Nanobody swaps against UPF0179 protein Mpal_0949

The binder covers a surface of Mpal_0949, a UPF0179 protein from Methanosphaerula palustris, where strands, loops and helices present nonpolar side chains among arginines and glutamates. All structures and outcomes here are computed, with binding predicted from a model's score for the interface and never measured.

Target sequence: MAEIKSKVTLIGAMLARPGLEFIYEGELPACEQCKVRKACNNLKVGRKYRVLSIRATVHGCSVHLNGACAVEIVESPMVGLIKADLAIANSRILPDLSCTQSECKSYPLCHPDGVVSGERYMVSEVLGNAPDHCDKGRSLKLVELLPI

Starting nanobody: DVQLVESGGGLVQAGGSLRLSCAASGFYFLLEYMYWGRQAPGKGREWVSGIGNYRDDTAYASSVKGRFTISRDNAKNTLYLQMNNLKPEDTALYYCARVIASFYGAIDYWGQGTQVTVSS

Co-folded model of the target and the binder:
């Protein structure tokens, strides 16, 4: 049985809020000389994480406004809309990000943060029907996606 | 435009209960981390309780844990705070907030708030 893997990392103090999700975007050049570099940059680029708890107070940081905090985090799936016929748990899909209807109510779910065009994702769970109609009339399902 | 409109505040005796609501519009409520904060007279803003979008993951300040319950109804774009066993020190302007975050920074958007006054 796999257990939920949490870890402690340093993130910007402005993100240190239990329940907040973020996508790790990698180091900046200023991080190369930082004494806590490994504790701050121990995540995988492009993955979504969720803050579970705040472990320690603010540390000085040249990158993060108001410094960095030690937090407990866990990886979190991305949530988005895919065609209903592709919405099969544990399947691998190539998300269709080609829709340009930027004013559509579903647009943020059709273009979920952290999902990259041309990359495959595992459907980790089918959550249900789309909350809004697709402006192009597509039949869509709400799913959780994990990088492969 | 983003709007957050709080309601449900009022005057209540110590030991009483209130339920606050926050009607949200102008953004994808389903996708957003939301929280309740409060500001007592002469004090700074205090985070009270937050709720994430993933499986409604919740967290509470130690001063309210066990007495307050945050919840959300994504179909109605509404955030709730059930406040039980209220104490005079809970007297404050209560506001809901959303956070727009990138890895390098965050911006909070607050509503106008609803006043909660707990008489001794």
């Amino acid at each position: 049985m796999a257990e939920i893997k949490s870890k402690v990392t340093l993130i910007g103090a402005m993100l240190a809020r239990p329940g907040l999700e973020f996508i790790y975007e990698g180091e900046l050049p200023a991080c190369e000389q930082c004494k806590v570099r490994k504790a701050c940059n121990n995540l995988k680029v492009g993955r979504k994480y969720r803050v579970l708890s705040i472990r320690a107070t603010v540390h000085g940081c040249s990158v993060h406004l108001n410094g960095a905090c030690a937090v407990e985090i866990v990886e979190s799936p991305m949530v988005g809309l895919i065609k209903a016929d592709l919405a099969i748990a544990n399947s691998r899909i190539l998300p269709d990000l080609s829709c340009t209807q930027s004013e559509c109510k579903s647009y943020p779910l059709c273009h979920p943060d952290g999902v990259v065009s041309g990359e495959r994702y595992m459907v980790s769970e089918v959550l249900g029907n789309a909350p809004d109609h697709c402006d192009k009339g597509r039949s869509l399902k709400l799913v959780e996606l994990l990088p492969i | 435009d983003v709007q957050l409109v709080e309601s449900g505040g009022g005057l209540v005796q110590a030991g009483g209960s209130l339920r606050l609501s926050c009607a949200a519009s102008g953004f994808y409520f389903l996708l957003e981390y939301m929280y309740w904060g409060r500001q007592a007279p002469g004090k700074g803003r205090e985070w009270v309780s937050g709720i994430g979008n993933y499986r409604d993951d919740t967290a509470y300040a130690s001063s309210v844990k066990g007495r307050f319950t945050i919840s959300r109804d994504n179909a109605k774009n509404t955030l709730y705070l059930q406040m039980n066993n209220l104490k005079p020190e809970d007297t404050a302007l209560y506001y809901c907030a959303r956070v727009i975050a990138s890895f390098y920074g965050a911006i909070d958007y607050w509503g106008q708030g609803t006043q909660v006054t707990v008489s001794s």

Residues are numbered sequentially along each chain, without an antibody scheme. Each round makes one swap in the parent, the best binder so far.

1. Gly105Leu replaces a CDR3 glycine that only grazes target Met14 and Leu15. The variant is superior by the score and becomes the parent. Leucine finds no steady partner, although binder Phe103 gains contact with target Leu15. The benefit may be indirect, perhaps through a less flexible loop.

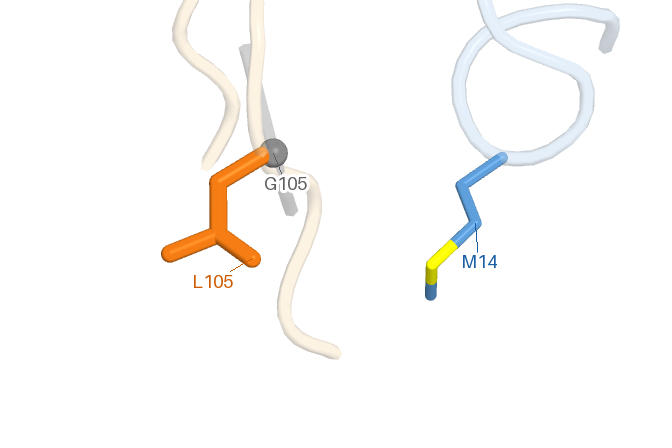
Gly105Leu beside target Met14, with the old side chain gray, the new one orange and the target blue. These views use one predicted model apiece and draw its polar contacts as dashes; the text goes by what most predictions agree on, which may be fewer bonds.

2. Tyr28Trp enlarges a CDR1 residue that rests on target Leu109 and hydrogen-bonds to Asp132. The swap is predicted to destabilize the complex greatly and is dropped. Tryptophan keeps both partners and adds target Lys105, Ser106, Pro108 and Pro131, but the binder docks differently, suggesting that the larger ring does not fit the original arrangement.

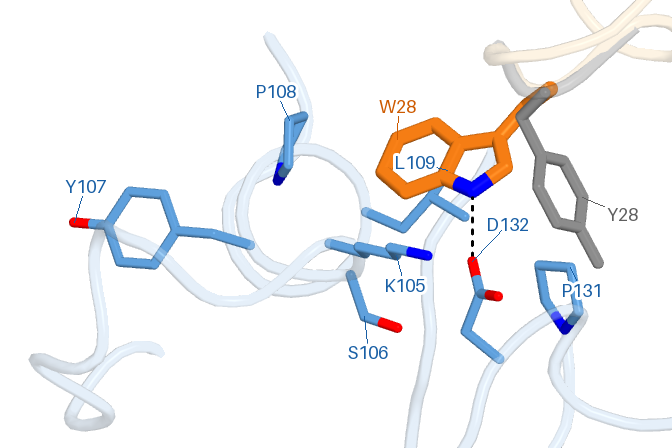
Tyr28Trp near target Lys105, Pro108, Leu109 and Asp132, with the parent overlaid on the variant's pose.

3. Tyr104Ser removes a CDR3 ring that lies against target Leu28, Val63 and His64, at a position that hydrogen-bonds to the Gly26 backbone. By the score the variant is inferior, so tyrosine stays. Serine makes no lasting contact and is probably too short to reach this patch.

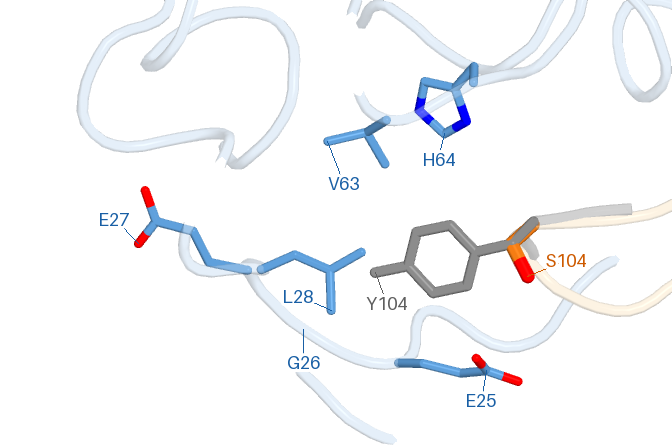
Tyr104Ser with target Gly26, Leu28, Val63 and His64.

4. Tyr33Val shortens a CDR1 side chain covering target Arg17, Gly19 and Leu20. Predicted to destabilize the complex, it is set aside. Valine retains Gly19 and Leu20 but loses Arg17, and contacts shift in the other binder loops. Which change carries the cost is unclear.

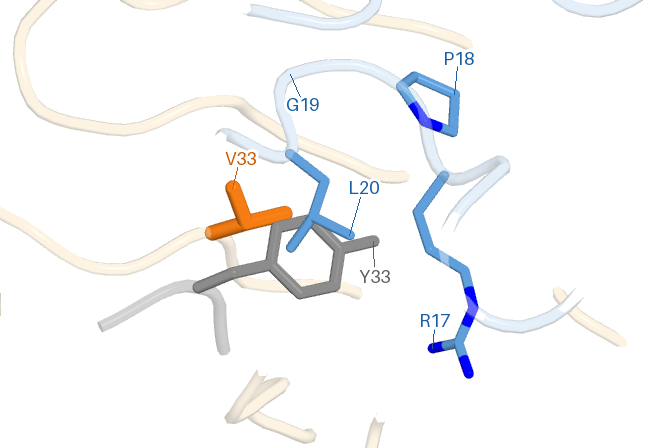
Tyr33Val with target Arg17, Pro18, Gly19 and Leu20.

5. Leu30Phe puts a ring at a CDR1 position touching target Leu109. This swap is predicted to stabilize the complex and joins Leu105 in the parent. Phenylalanine reaches target Leu142 as well as Leu109, so it likely covers this nonpolar patch more fully.

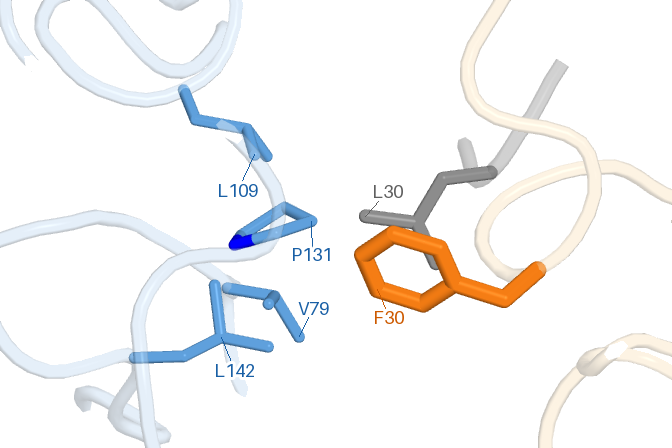
Leu30Phe among target Val79, Leu109, Pro131 and Leu142.

6. Ser102Asp adds a negative charge in CDR3, where serine brushes target Leu15 and Glu25. The score is essentially unchanged, and the parent stands. Aspartate stays equally peripheral, which may explain why the nearby glutamate imposes no evident penalty.

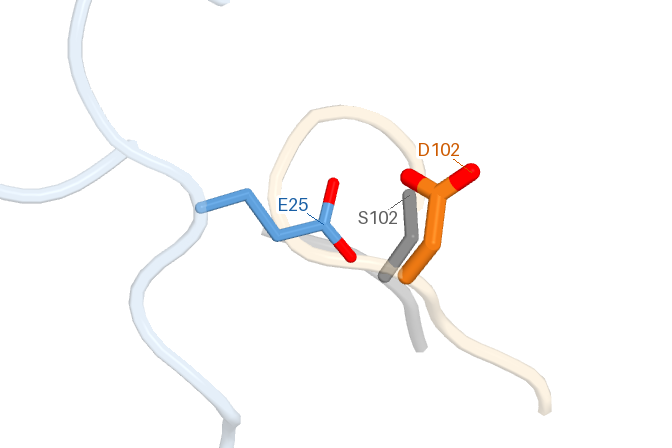
Ser102Asp beside target Glu25.

7. Val99Trp enlarges a CDR3 residue lying against target Arg17 and Leu20. The variant scores about level with the parent and is not kept. Tryptophan holds Leu20 and trades Arg17 for target Met14 and Leu15, while binder Phe30 leaves target Leu109. Gains and losses plausibly cancel.

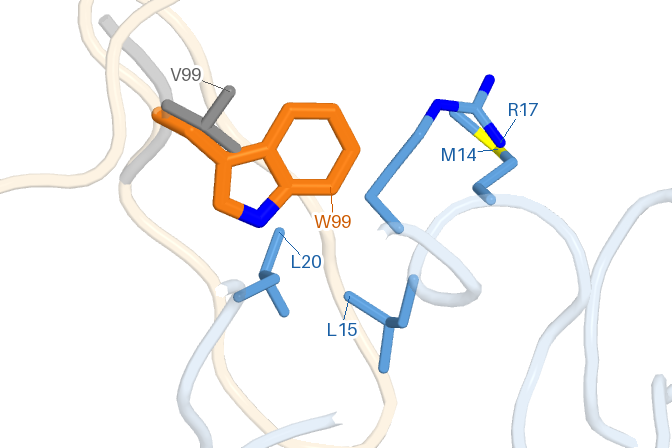
Val99Trp with target Met14, Leu15, Arg17 and Leu20.

8. Tyr33Glu substitutes an acid for the CDR1 ring over target Arg17, Gly19 and Leu20. The result is far inferior by the score and is discarded. Glutamate loses Arg17 and hydrogen-bonds to the backbone of target Glu21, bringing two negative charges together. Their repulsion probably outweighs the new bond.

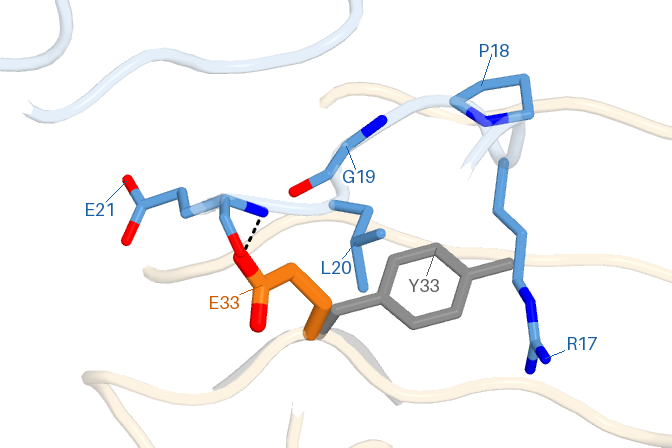
Tyr33Glu with target Arg17, Gly19, Leu20 and Glu21.

9. Tyr104Asn places an amide where the CDR3 tyrosine meets target Gly26, Leu28, Val63 and His64. Predicted stability hardly moves, and the parent is retained. Asparagine touches only Leu28. That foothold, which serine lacks, may suffice, possibly helped by new contacts from binder Ala101 to target Leu20 and Phe22.

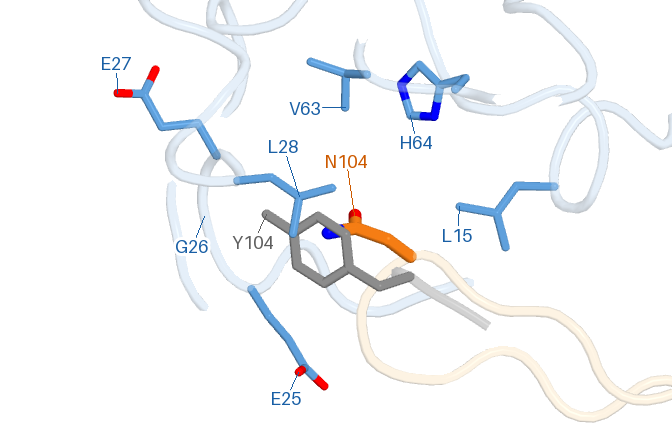
Tyr104Asn with target Gly26, Leu28, Val63 and His64.

10. Gly52Ser adds a small side chain at a CDR2 position that scarcely reaches target Gly19. The two designs score alike, so glycine remains. Serine settles against Gly19, a modest addition that may be offset as binder Tyr28, Phe30 and Tyr33 lose some packing.

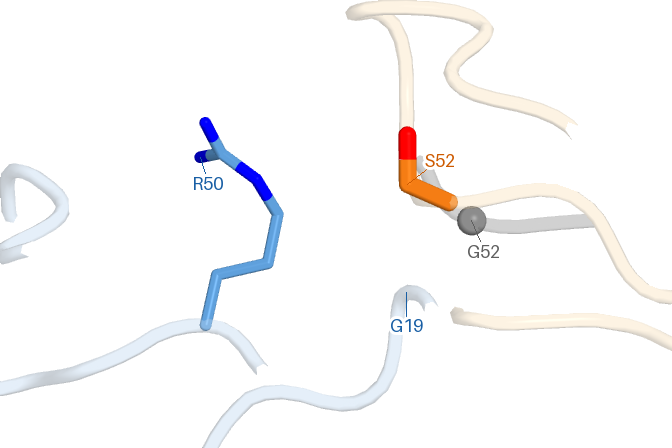
Gly52Ser near target Gly19 and Arg50.

11. Val99Asp introduces a charge where the CDR3 valine contacts target Arg17 and Leu20. The model predicts a destabilized complex, and the swap is dropped. Aspartate forms a salt bridge with Arg17 but still lies against Leu20. Stripping water from a carboxylate beside leucine likely costs more than the ion pair returns.

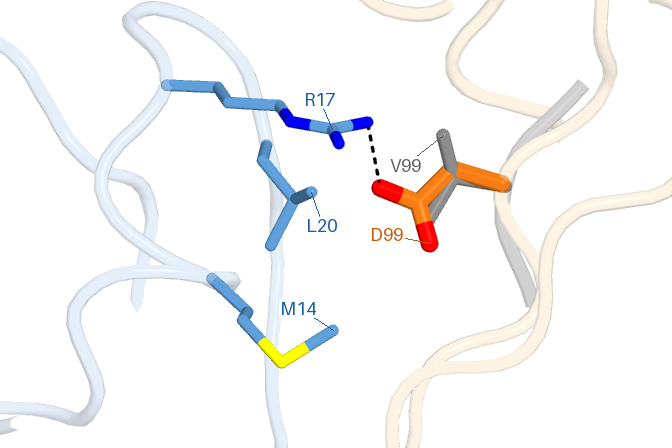
Val99Asp with target Met14, Arg17 and Leu20.

12. Ala101Phe adds a ring to a CDR3 residue in faint contact with target Leu15. By the score it is far inferior, leaving the parent in place. Phenylalanine lies on target Arg17, Gly19 and Leu20, and the binder is repositioned. Binder Tyr33 covers that patch in the parent, so the ring appears to disrupt an existing fit.

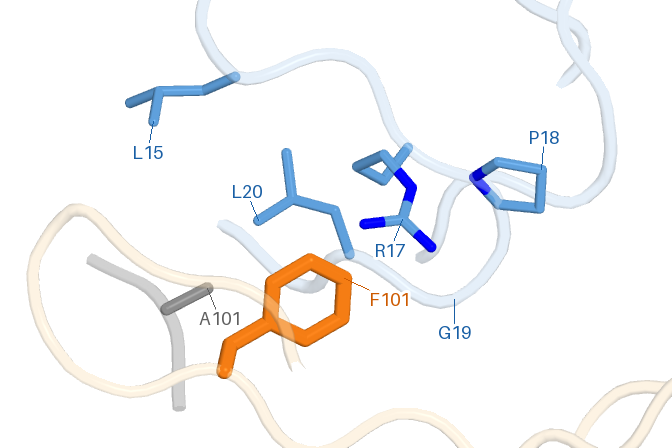
Ala101Phe with target Leu15, Arg17, Gly19 and Leu20.

13. Tyr33Pro exchanges the CDR1 tyrosine on target Arg17, Gly19 and Leu20 for a compact, rigid residue. The swap is roughly neutral by the score and is not carried forward. Like valine, proline keeps only Gly19 and Leu20, so these contacts do not explain their different outcomes. New packing of binder Tyr35 on target Arg17, and binder Trp47 on target Pro18, may compensate.

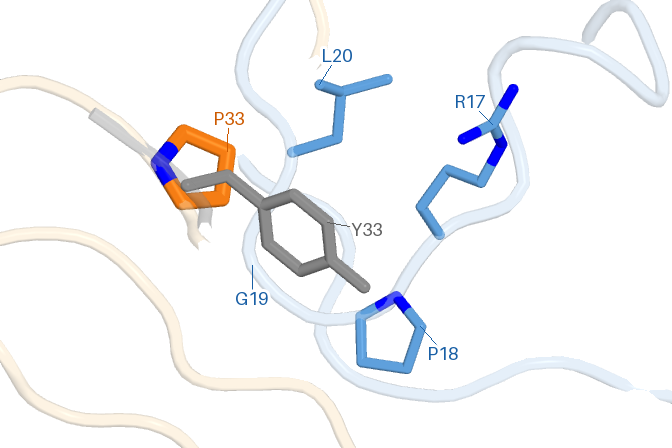
Tyr33Pro with target Arg17, Pro18, Gly19 and Leu20.

14. Tyr28His shrinks a CDR1 residue that now touches target Pro108, Leu109 and Pro131 and hydrogen-bonds to Asp132 and the Lys105 backbone. It is predicted to destabilize the complex, and tyrosine is kept. Histidine preserves only the Leu109 contact and the Asp132 bond, apparently lacking the reach to span the site.

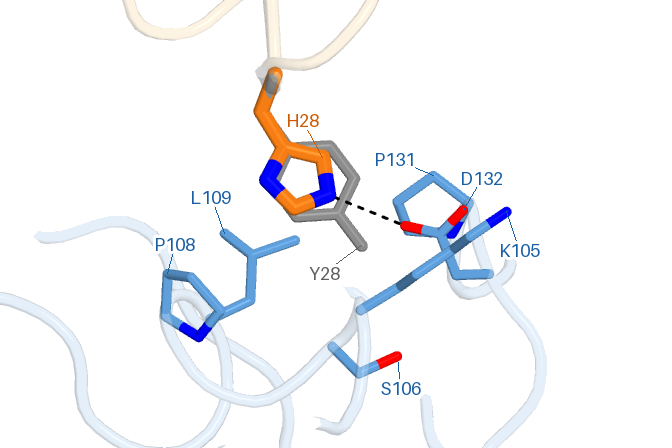
Tyr28His with target Lys105, Pro108, Leu109, Pro131 and Asp132.

15. Ala101Trp puts a bulky indole in place of the CDR3 methyl that skims target Leu15. The variant is inferior by the score and is set aside. Tryptophan contacts target Leu15, Phe22, Ile23 and Glu25, while binder Phe30 and Tyr54 give up some partners. Similar losses accompany neutral swaps, so the cause is uncertain, though both rings tried here suggest that bulk is poorly accommodated.

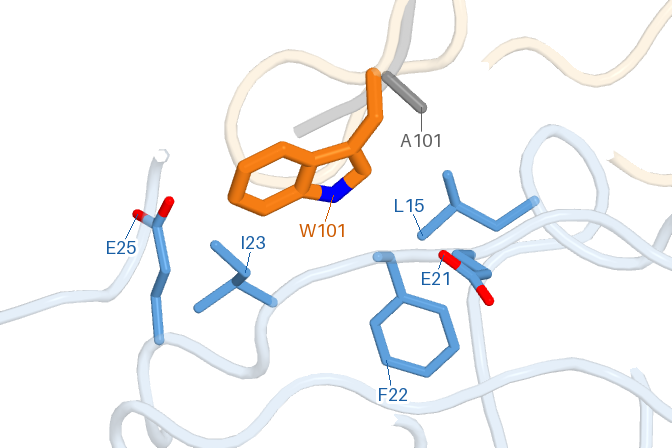
Ala101Trp with target Leu15, Phe22, Ile23 and Glu25.

16. Phe103Tyr adds a hydroxyl to the CDR3 ring seated among target Ile11, Leu15, Phe22, Tyr24, Glu25 and His64. The swap is predicted to stabilize the complex and is adopted. Tyrosine keeps all but Ile11 and Leu15, while target Glu144 gains a hydrogen bond from binder Tyr54 and a salt bridge from binder Arg55. The hydroxyl shows no bond of its own to the target, so the gain may come from a subtle reseating of the binder.

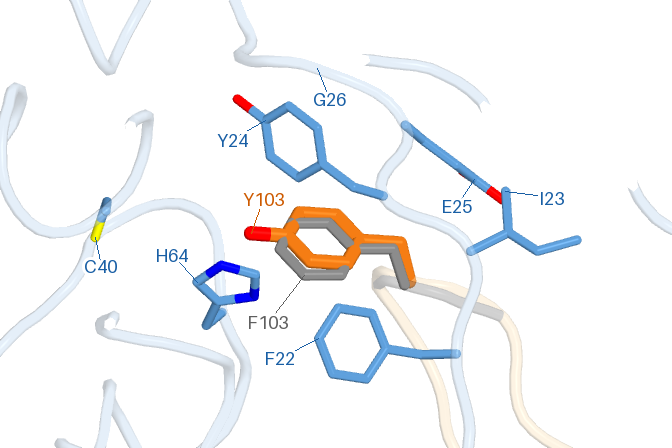
Phe103Tyr with target Phe22, Tyr24, Glu25 and His64.

The best design combines Gly105Leu, Leu30Phe and Phe103Tyr. It is far superior to the start by the score, and its interface is predicted with confidence.

Final nanobody: DVQLVESGGGLVQAGGSLRLSCAASGFYFFLEYMYWGRQAPGKGREWVSGIGNYRDDTAYASSVKGRFTISRDNAKNTLYLQMNNLKPEDTALYYCARVIASYYLAIDYWGQGTQVTVSS

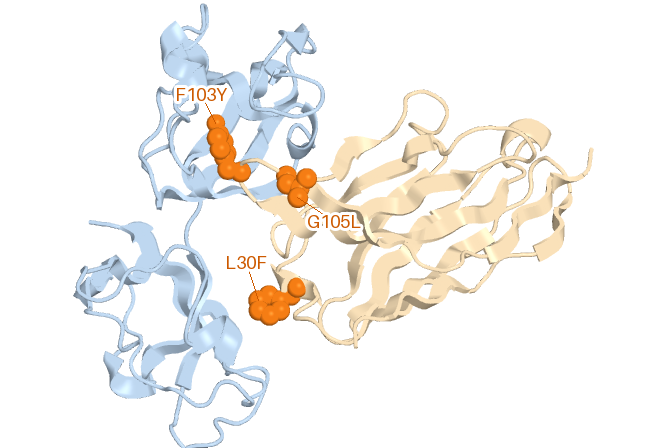
The final complex, with the target pale blue, the binder pale orange and side chains that differ from the start as orange spheres.

Against this target, the predictions favor an interface carried by aromatic residues of the appropriate size. In CDR1, Tyr28 spans the target site around Pro108 and Asp132, Phe30 covers target Leu109 and Leu142, and Tyr33 lies over target Arg17, Gly19 and Leu20. In CDR3, Tyr103 sits against target Phe22, Tyr24 and His64, and Tyr104 reaches target Leu28. Some rings are replaceable, since the binder tolerates proline at 33 and asparagine at 104, though not valine and serine, respectively. Binder position 99 suits a nonpolar side chain, and 105 favors leucine over glycine.

Modelled salt bridges link binder Arg55, Asp57 and Asp108 to target Glu144, Arg50 and Arg17, respectively, although no swap tests them. The predictions disfavor acids at binder positions 33 and 99, large rings at 101, and either tryptophan or histidine at 28, even where such swaps add contacts.